The starting design was a 76-residue helical minibinder against a flavodoxin-like domain-containing protein from Bacillota.

Target sequence: MKNLVVYYSKSGNTETVAKEIAKAINGDIKKIELEKEIGLMSAAFSAFFGLKVKIKSMNFNLQDYDNIFIGTPVWAGKTSTPINTFLSKANLAGKNVYIFATQGDNKTPSLVYESVKTRVEAKGGKVIDNFFIQTDIKSPITIEQASTPVAEWINKNNLG

Starting binder: QLFEEDKEKLIEEIKKIGLKQMDKLEENIDEEDIEENKELFEKLLEKLKNSDYEVYKKAKEKFEEFLELMENSIIQ

All structures and binding outcomes here were predicted by computer, and none was measured.

Three binder helices gathered around an exposed hydrophobic stretch of the target. Binder Met22, Leu25, Phe41, Leu44 and Phe66 covered the aromatic patch of target Phe45, Phe48 and Phe49. Alongside, acidic residues in the binder's first loop and second helix paired with target Lys36, Lys52 and Lys89. This design was the first reference, the running best on which each variant was built and against which it was judged.

## Variant 1

I75L left predicted binding about the same and was not kept. In the binder's tail, leucine reached target Leu40 and Trp75 where isoleucine had made no lasting contact, but this brought no clear benefit.

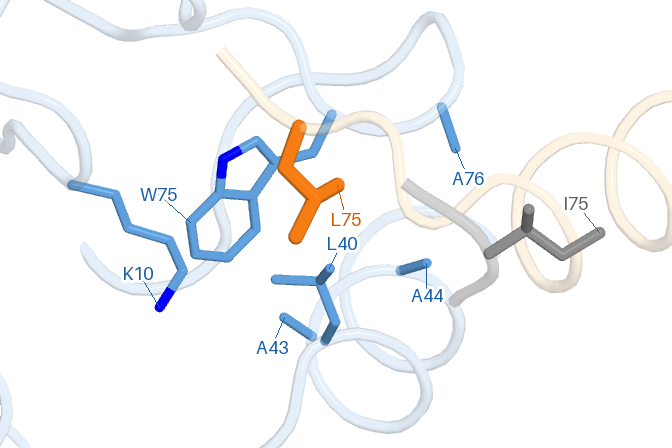
I75L near target Leu40 and Trp75, with the old binder overlaid on the new pose (old side chain gray, new orange, target residues blue). Throughout, dashed lines are the polar contacts of just the one model drawn; the description keeps to bonds found in a majority of the models.

## Variant 2

I29D+F41W+L44F was disfavored by the calculation, and the binder could not be placed reliably. In helix 2, Phe41 had rested on target Phe45 and Phe49, and Leu44 on Phe49. Larger rings may have crowded this patch, though the new charge in the loop could also be responsible.

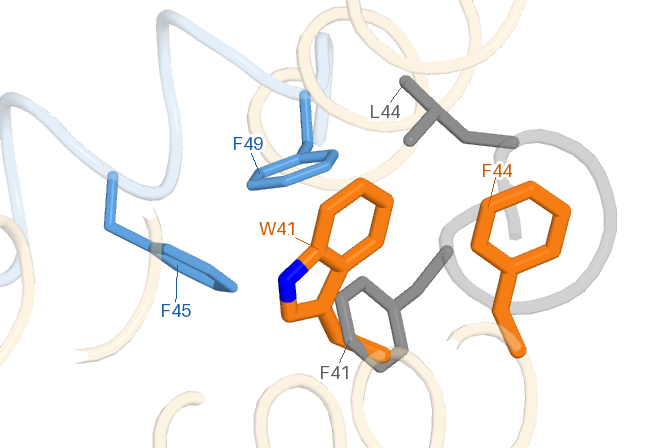
F41W and L44F overlaid on the earlier pose, beside target Phe45 and Phe49.

## Variant 3

With D30S+F66D, predicted binding was weaker, and no dependable pose emerged. Binder Phe66 had covered target Ala44, Phe45 and Phe48, where burying a carboxylate would probably be costly. The loop also gave up Asp30, a neighbor of target Lys54.

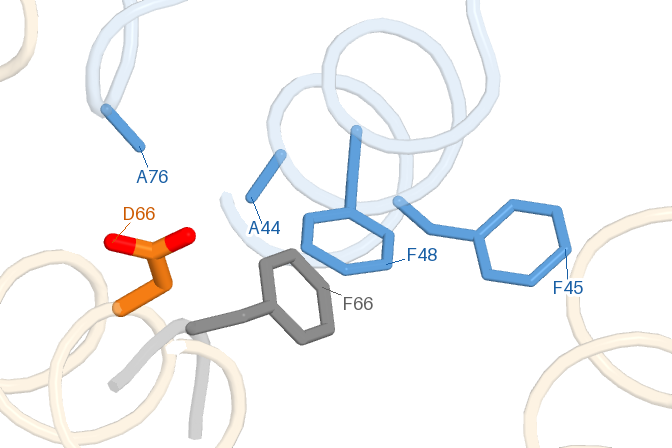
F66D with target Ala44, Phe45 and Phe48.

## Variant 4

D30E+L44I+I74F made no appreciable difference to the prediction. The two conservative substitutions preserved their contacts, Glu30 with target Lys54 and Ile44 with target Phe49. In the tail, Phe74 found no steady partner.

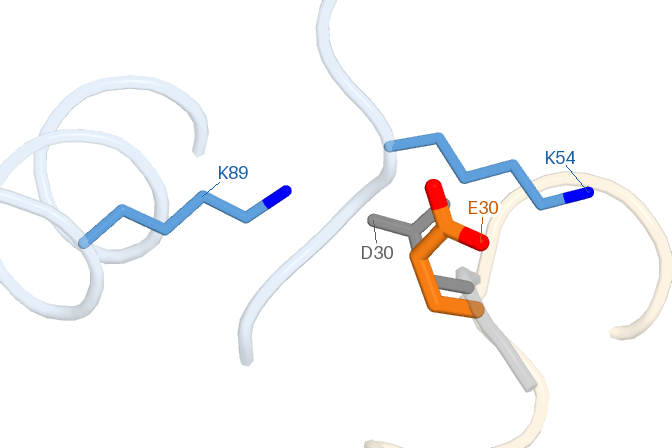
D30E with target Lys54 and Lys89.

## Variant 5

The calculation was indifferent to I29T+E32P. Binder Thr29 only grazed the target, as isoleucine had, while proline in helix 2 removed the salt bridge to target Lys89. Gains nearby, including a bridge from binder Asp30 to target Lys54, may have balanced that loss.

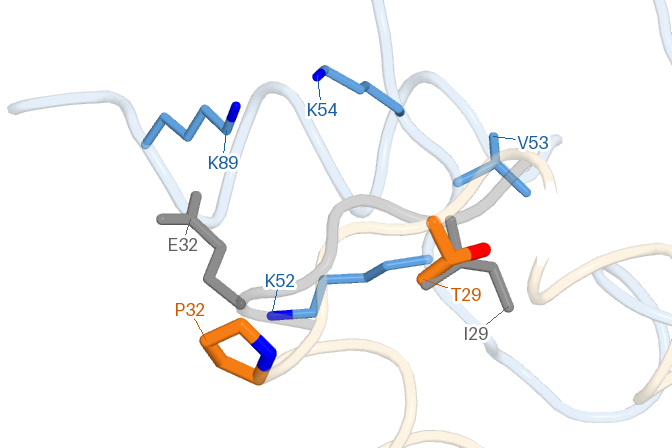
I29T and E32P near target Lys52, Val53, Lys54 and Lys89.

## Variant 6

G18A+N37M+F63I weakened predicted binding and left the pose uncertain. Binder Asn37 had hydrogen-bonded to the backbone of target Lys52, a role that methionine is poorly suited to fill. The other two positions bordered target Phe45 and Phe48 and may have contributed.

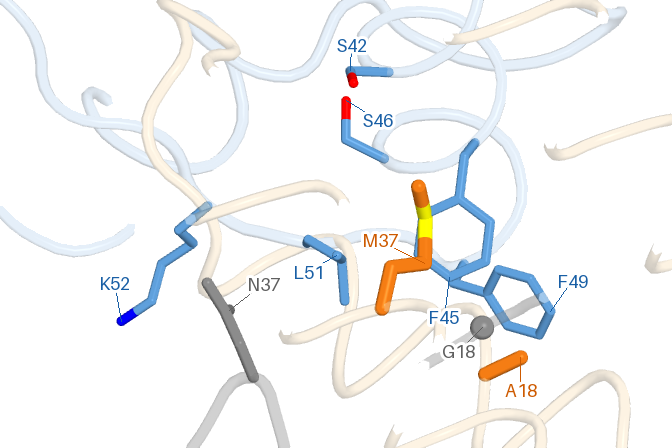
N37M and G18A overlaid on the earlier pose, near target Phe45, Leu51 and Lys52.

## Variant 7

Predicted binding was weaker with I29Y. Isoleucine had only brushed target Lys52 and Lys54, yet tyrosine yielded no trustworthy complex, suggesting that this binder loop accommodates a large ring poorly.

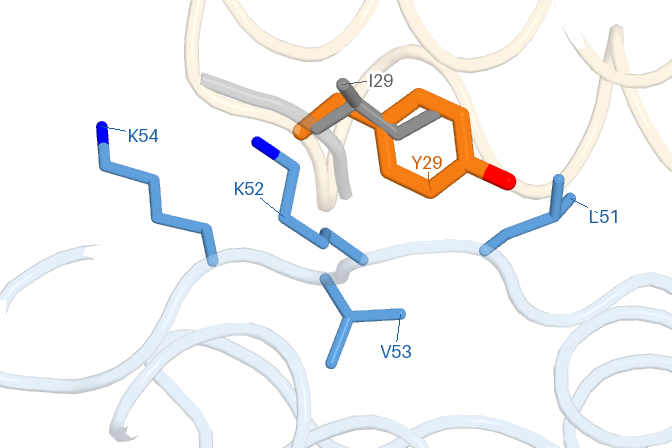
I29Y with target Leu51, Lys52, Val53 and Lys54.

## Variant 8

The calculation disfavored L40W. Binder Leu40, in helix 2, had sat against target Leu51, and with tryptophan the binder had no well-defined placement. The indole was probably too bulky for this spot.

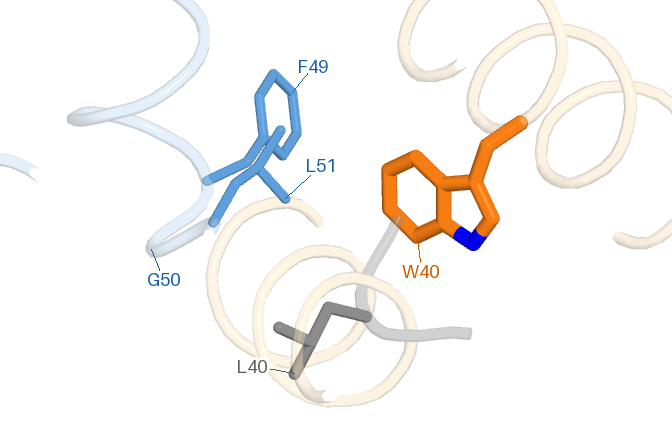
L40W overlaid on the earlier pose, beside target Phe49, Gly50 and Leu51.

## Variant 9

I29T alone gave stronger predicted binding and became the reference. Threonine itself still made little contact, but binder Asp30 gained a salt bridge to target Lys54, while binder Leu25 and Asn28 settled against target Ser46 and Lys36, respectively. A small polar residue may let the loop sit better. The same gains had appeared in variant 5, which suggests that E32P cancelled the benefit there.

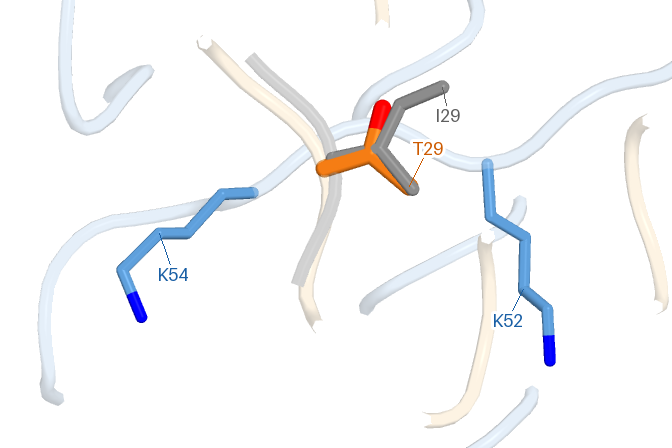
I29T with target Lys52 and Lys54.

## Variant 10

Q21F left the prediction essentially unchanged and was not carried forward. In helix 1, glutamine's hydrogen bonds to target Ser42 gave way to a ring lying on target Met41, Ser42 and Phe45, apparently an even trade.

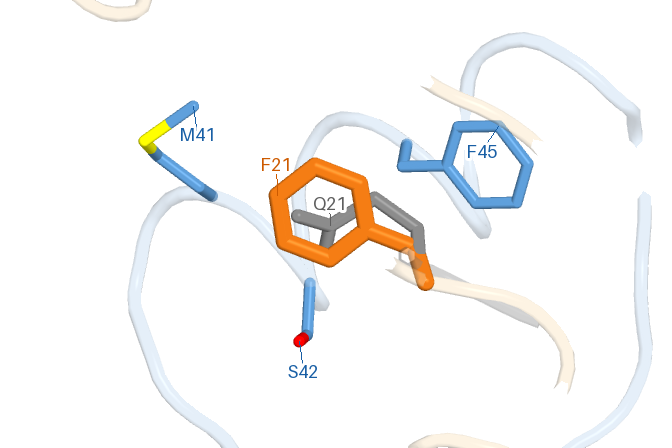
Q21F with target Met41, Ser42 and Phe45.

## Variant 11

F66L made predicted binding much stronger and gave the next reference. Leucine in helix 3 met the same target residues as phenylalanine: Ala44, Phe45 and Phe48. Binder Met70 now also reached target Phe45, and binder Ser73 reached target Leu40, so the smaller side chain may have let the helix fit more snugly.

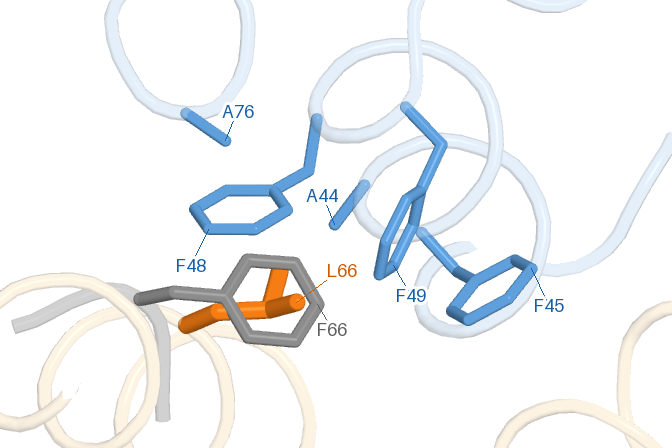
F66L with target Ala44, Phe45 and Phe48.

## Variant 12

I34L+L66F was heavily disfavored by the calculation. Binder Lys62 lost its contact with target Phe48, binder Met70 left target Phe45, and the salt bridge to target Lys89 broke. Position 34 had no stable target contact with either side chain, so the returning phenylalanine was the likelier cause, consistent with variant 11.

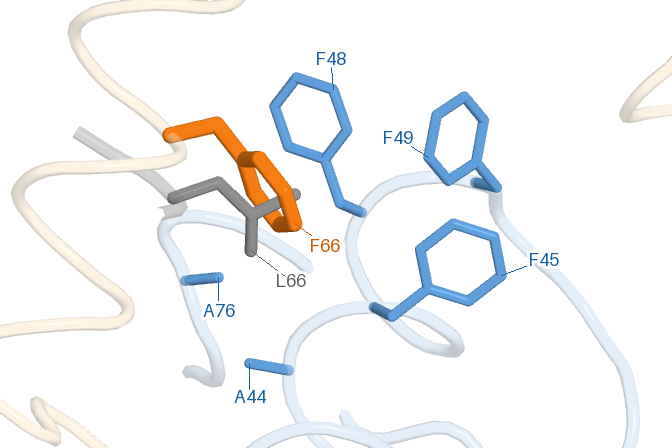
L66F with target Ala44, Phe45 and Phe48.

## Variant 13

The calculation favored S73G+I75L, and both substitutions were kept. By now binder Ile75 lay against target Lys10, Leu40 and Trp75, and leucine added target Ala43. Gly73 largely gave up serine's contact, but binder Ile74 reached target Ile137. Since I75L had been neutral in variant 1, the gain may reflect glycine's flexibility, the altered background or both.

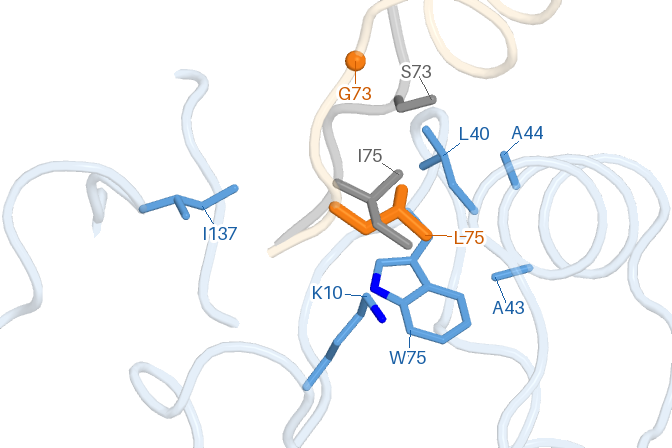
I75L and S73G near target Lys10, Leu40, Ala43 and Trp75.

## Variant 14

Predicted binding was stronger with M22F+L40V+I74K, which became the reference. Phe22 kept methionine's contact with target Phe45 and extended to target Leu51, which the smaller binder Val40 still touched. Lys74 mostly withdrew from target Ile137. The larger and smaller side chains may have complemented each other around Leu51, but none of the three substitutions was tested alone.

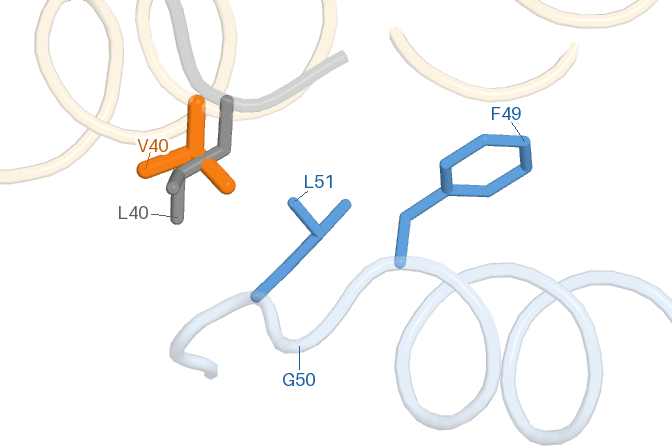
L40V with target Phe49, Gly50 and Leu51.

## Variant 15

M70T weakened predicted binding. Threonine still touched target Met41, but binder Leu69 left target Ala44, and binder Asn28 lost its hydrogen bonds to the backbone of target Lys36 and Glu37. A short, beta-branched residue in helix 3 may have shifted the whole binder.

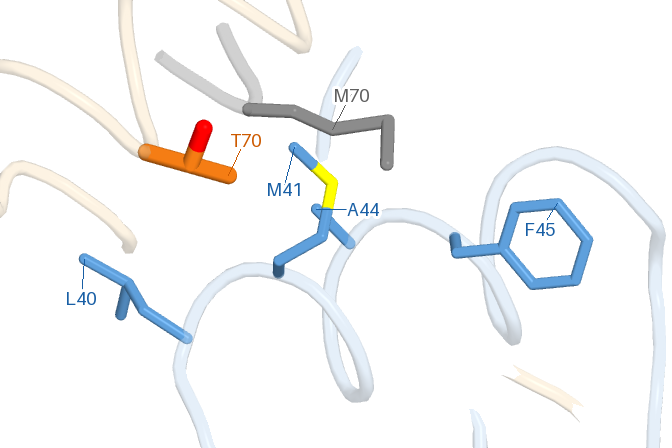
M70T with target Leu40, Met41, Ala44 and Phe45.

## Variant 16

I14Y+K74V was disfavored by the calculation. Both positions had been marginal, whereas binder Tyr14 now lay on target Phe48 and Phe49, and binder Val74 on target Ile137. These added contacts do not explain the result.

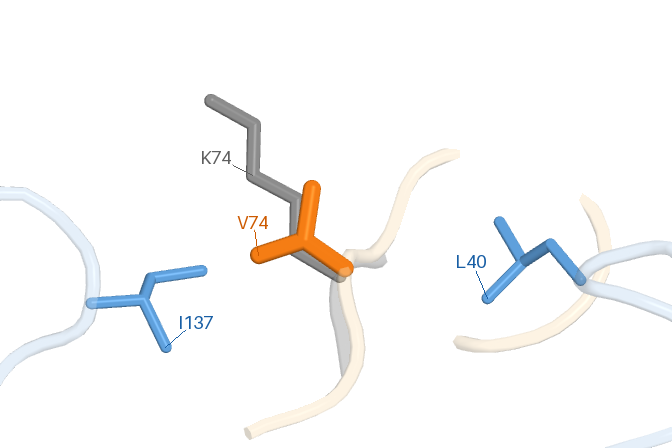
K74V with target Leu40 and Ile137.

## Variant 17

With L25A+E32D+V40L, predicted binding was far weaker, and the complex could not be modelled with confidence. Binder Leu25 had covered target Ser42 and Phe45, so alanine may have left a gap. Restoring binder Leu40 could also have crowded Phe22 at target Leu51, while binder Glu32 had hardly engaged the target.

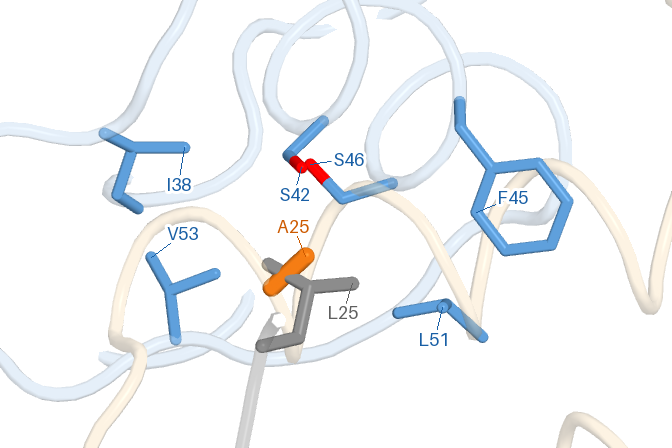
L25A overlaid on the earlier pose, near target Ile38, Ser42 and Phe45.

## Variant 18

Q21F+F41Y+L75A gave much weaker predicted binding, with no reliable pose. Q21F had been tolerated in an earlier background, which casts suspicion on the other two. Tyrosine would bring a hydroxyl to the nonpolar patch at target Phe45 and Phe49, and alanine would remove most of the tail's hydrophobic anchor.

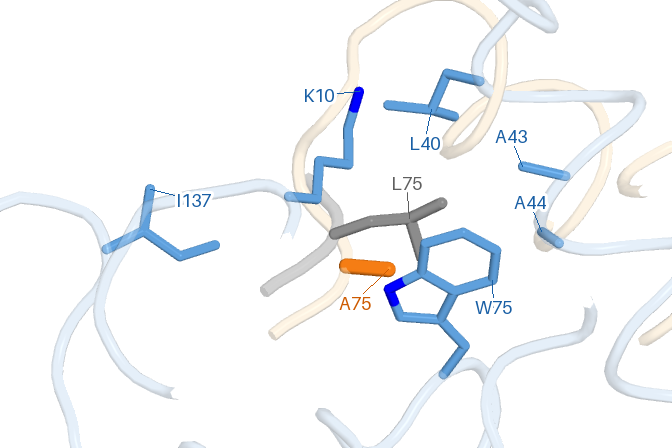
L75A overlaid on the earlier pose, near target Lys10, Leu40, Ala43 and Trp75.

## The final design and what the target wants

The best design was variant 14, whose predicted binding was far stronger than the start's and whose interface was modelled with confidence. It carried M22F+I29T+L40V+F66L+S73G+I74K+I75L.

Final binder: QLFEEDKEKLIEEIKKIGLKQFDKLEENTDEEDIEENKEVFEKLLEKLKNSDYEVYKKAKEKFEELLELMENGKLQ

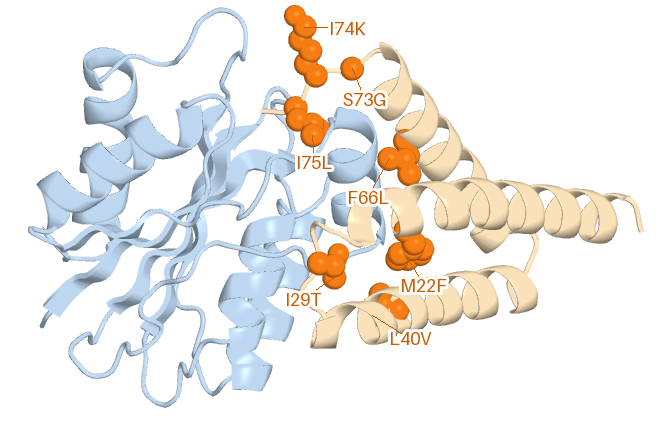
The final complex, with the target pale blue, the binder pale orange and side chains that differ from the start as orange spheres.

The predictions favor a closely fitted hydrophobic face over target Phe45, Phe48, Phe49 and Leu51, supplied by binder Phe22, Leu25, Val40, Phe41, Leu44 and Leu66. The clearest single preference is for leucine over phenylalanine at binder position 66. Methionine is preferred to threonine at position 70, and in the tail Leu75 extends the nonpolar contact to target Leu40 and Trp75.

At the polar rim, the favored designs keep binder Asn28 and Asn37 for hydrogen bonds to the target backbone, and acidic residues at positions 27, 33 and 36 for target Lys36 and Lys52. Threonine suits binder position 29, while position 21 accepts glutamine or phenylalanine.

The predictions argue against large rings at binder positions 29 and 40. Less firmly, because these came in combinations, they also disfavor a charge at 66, larger side chains at 41 and 44, and alanine at 25 or 75.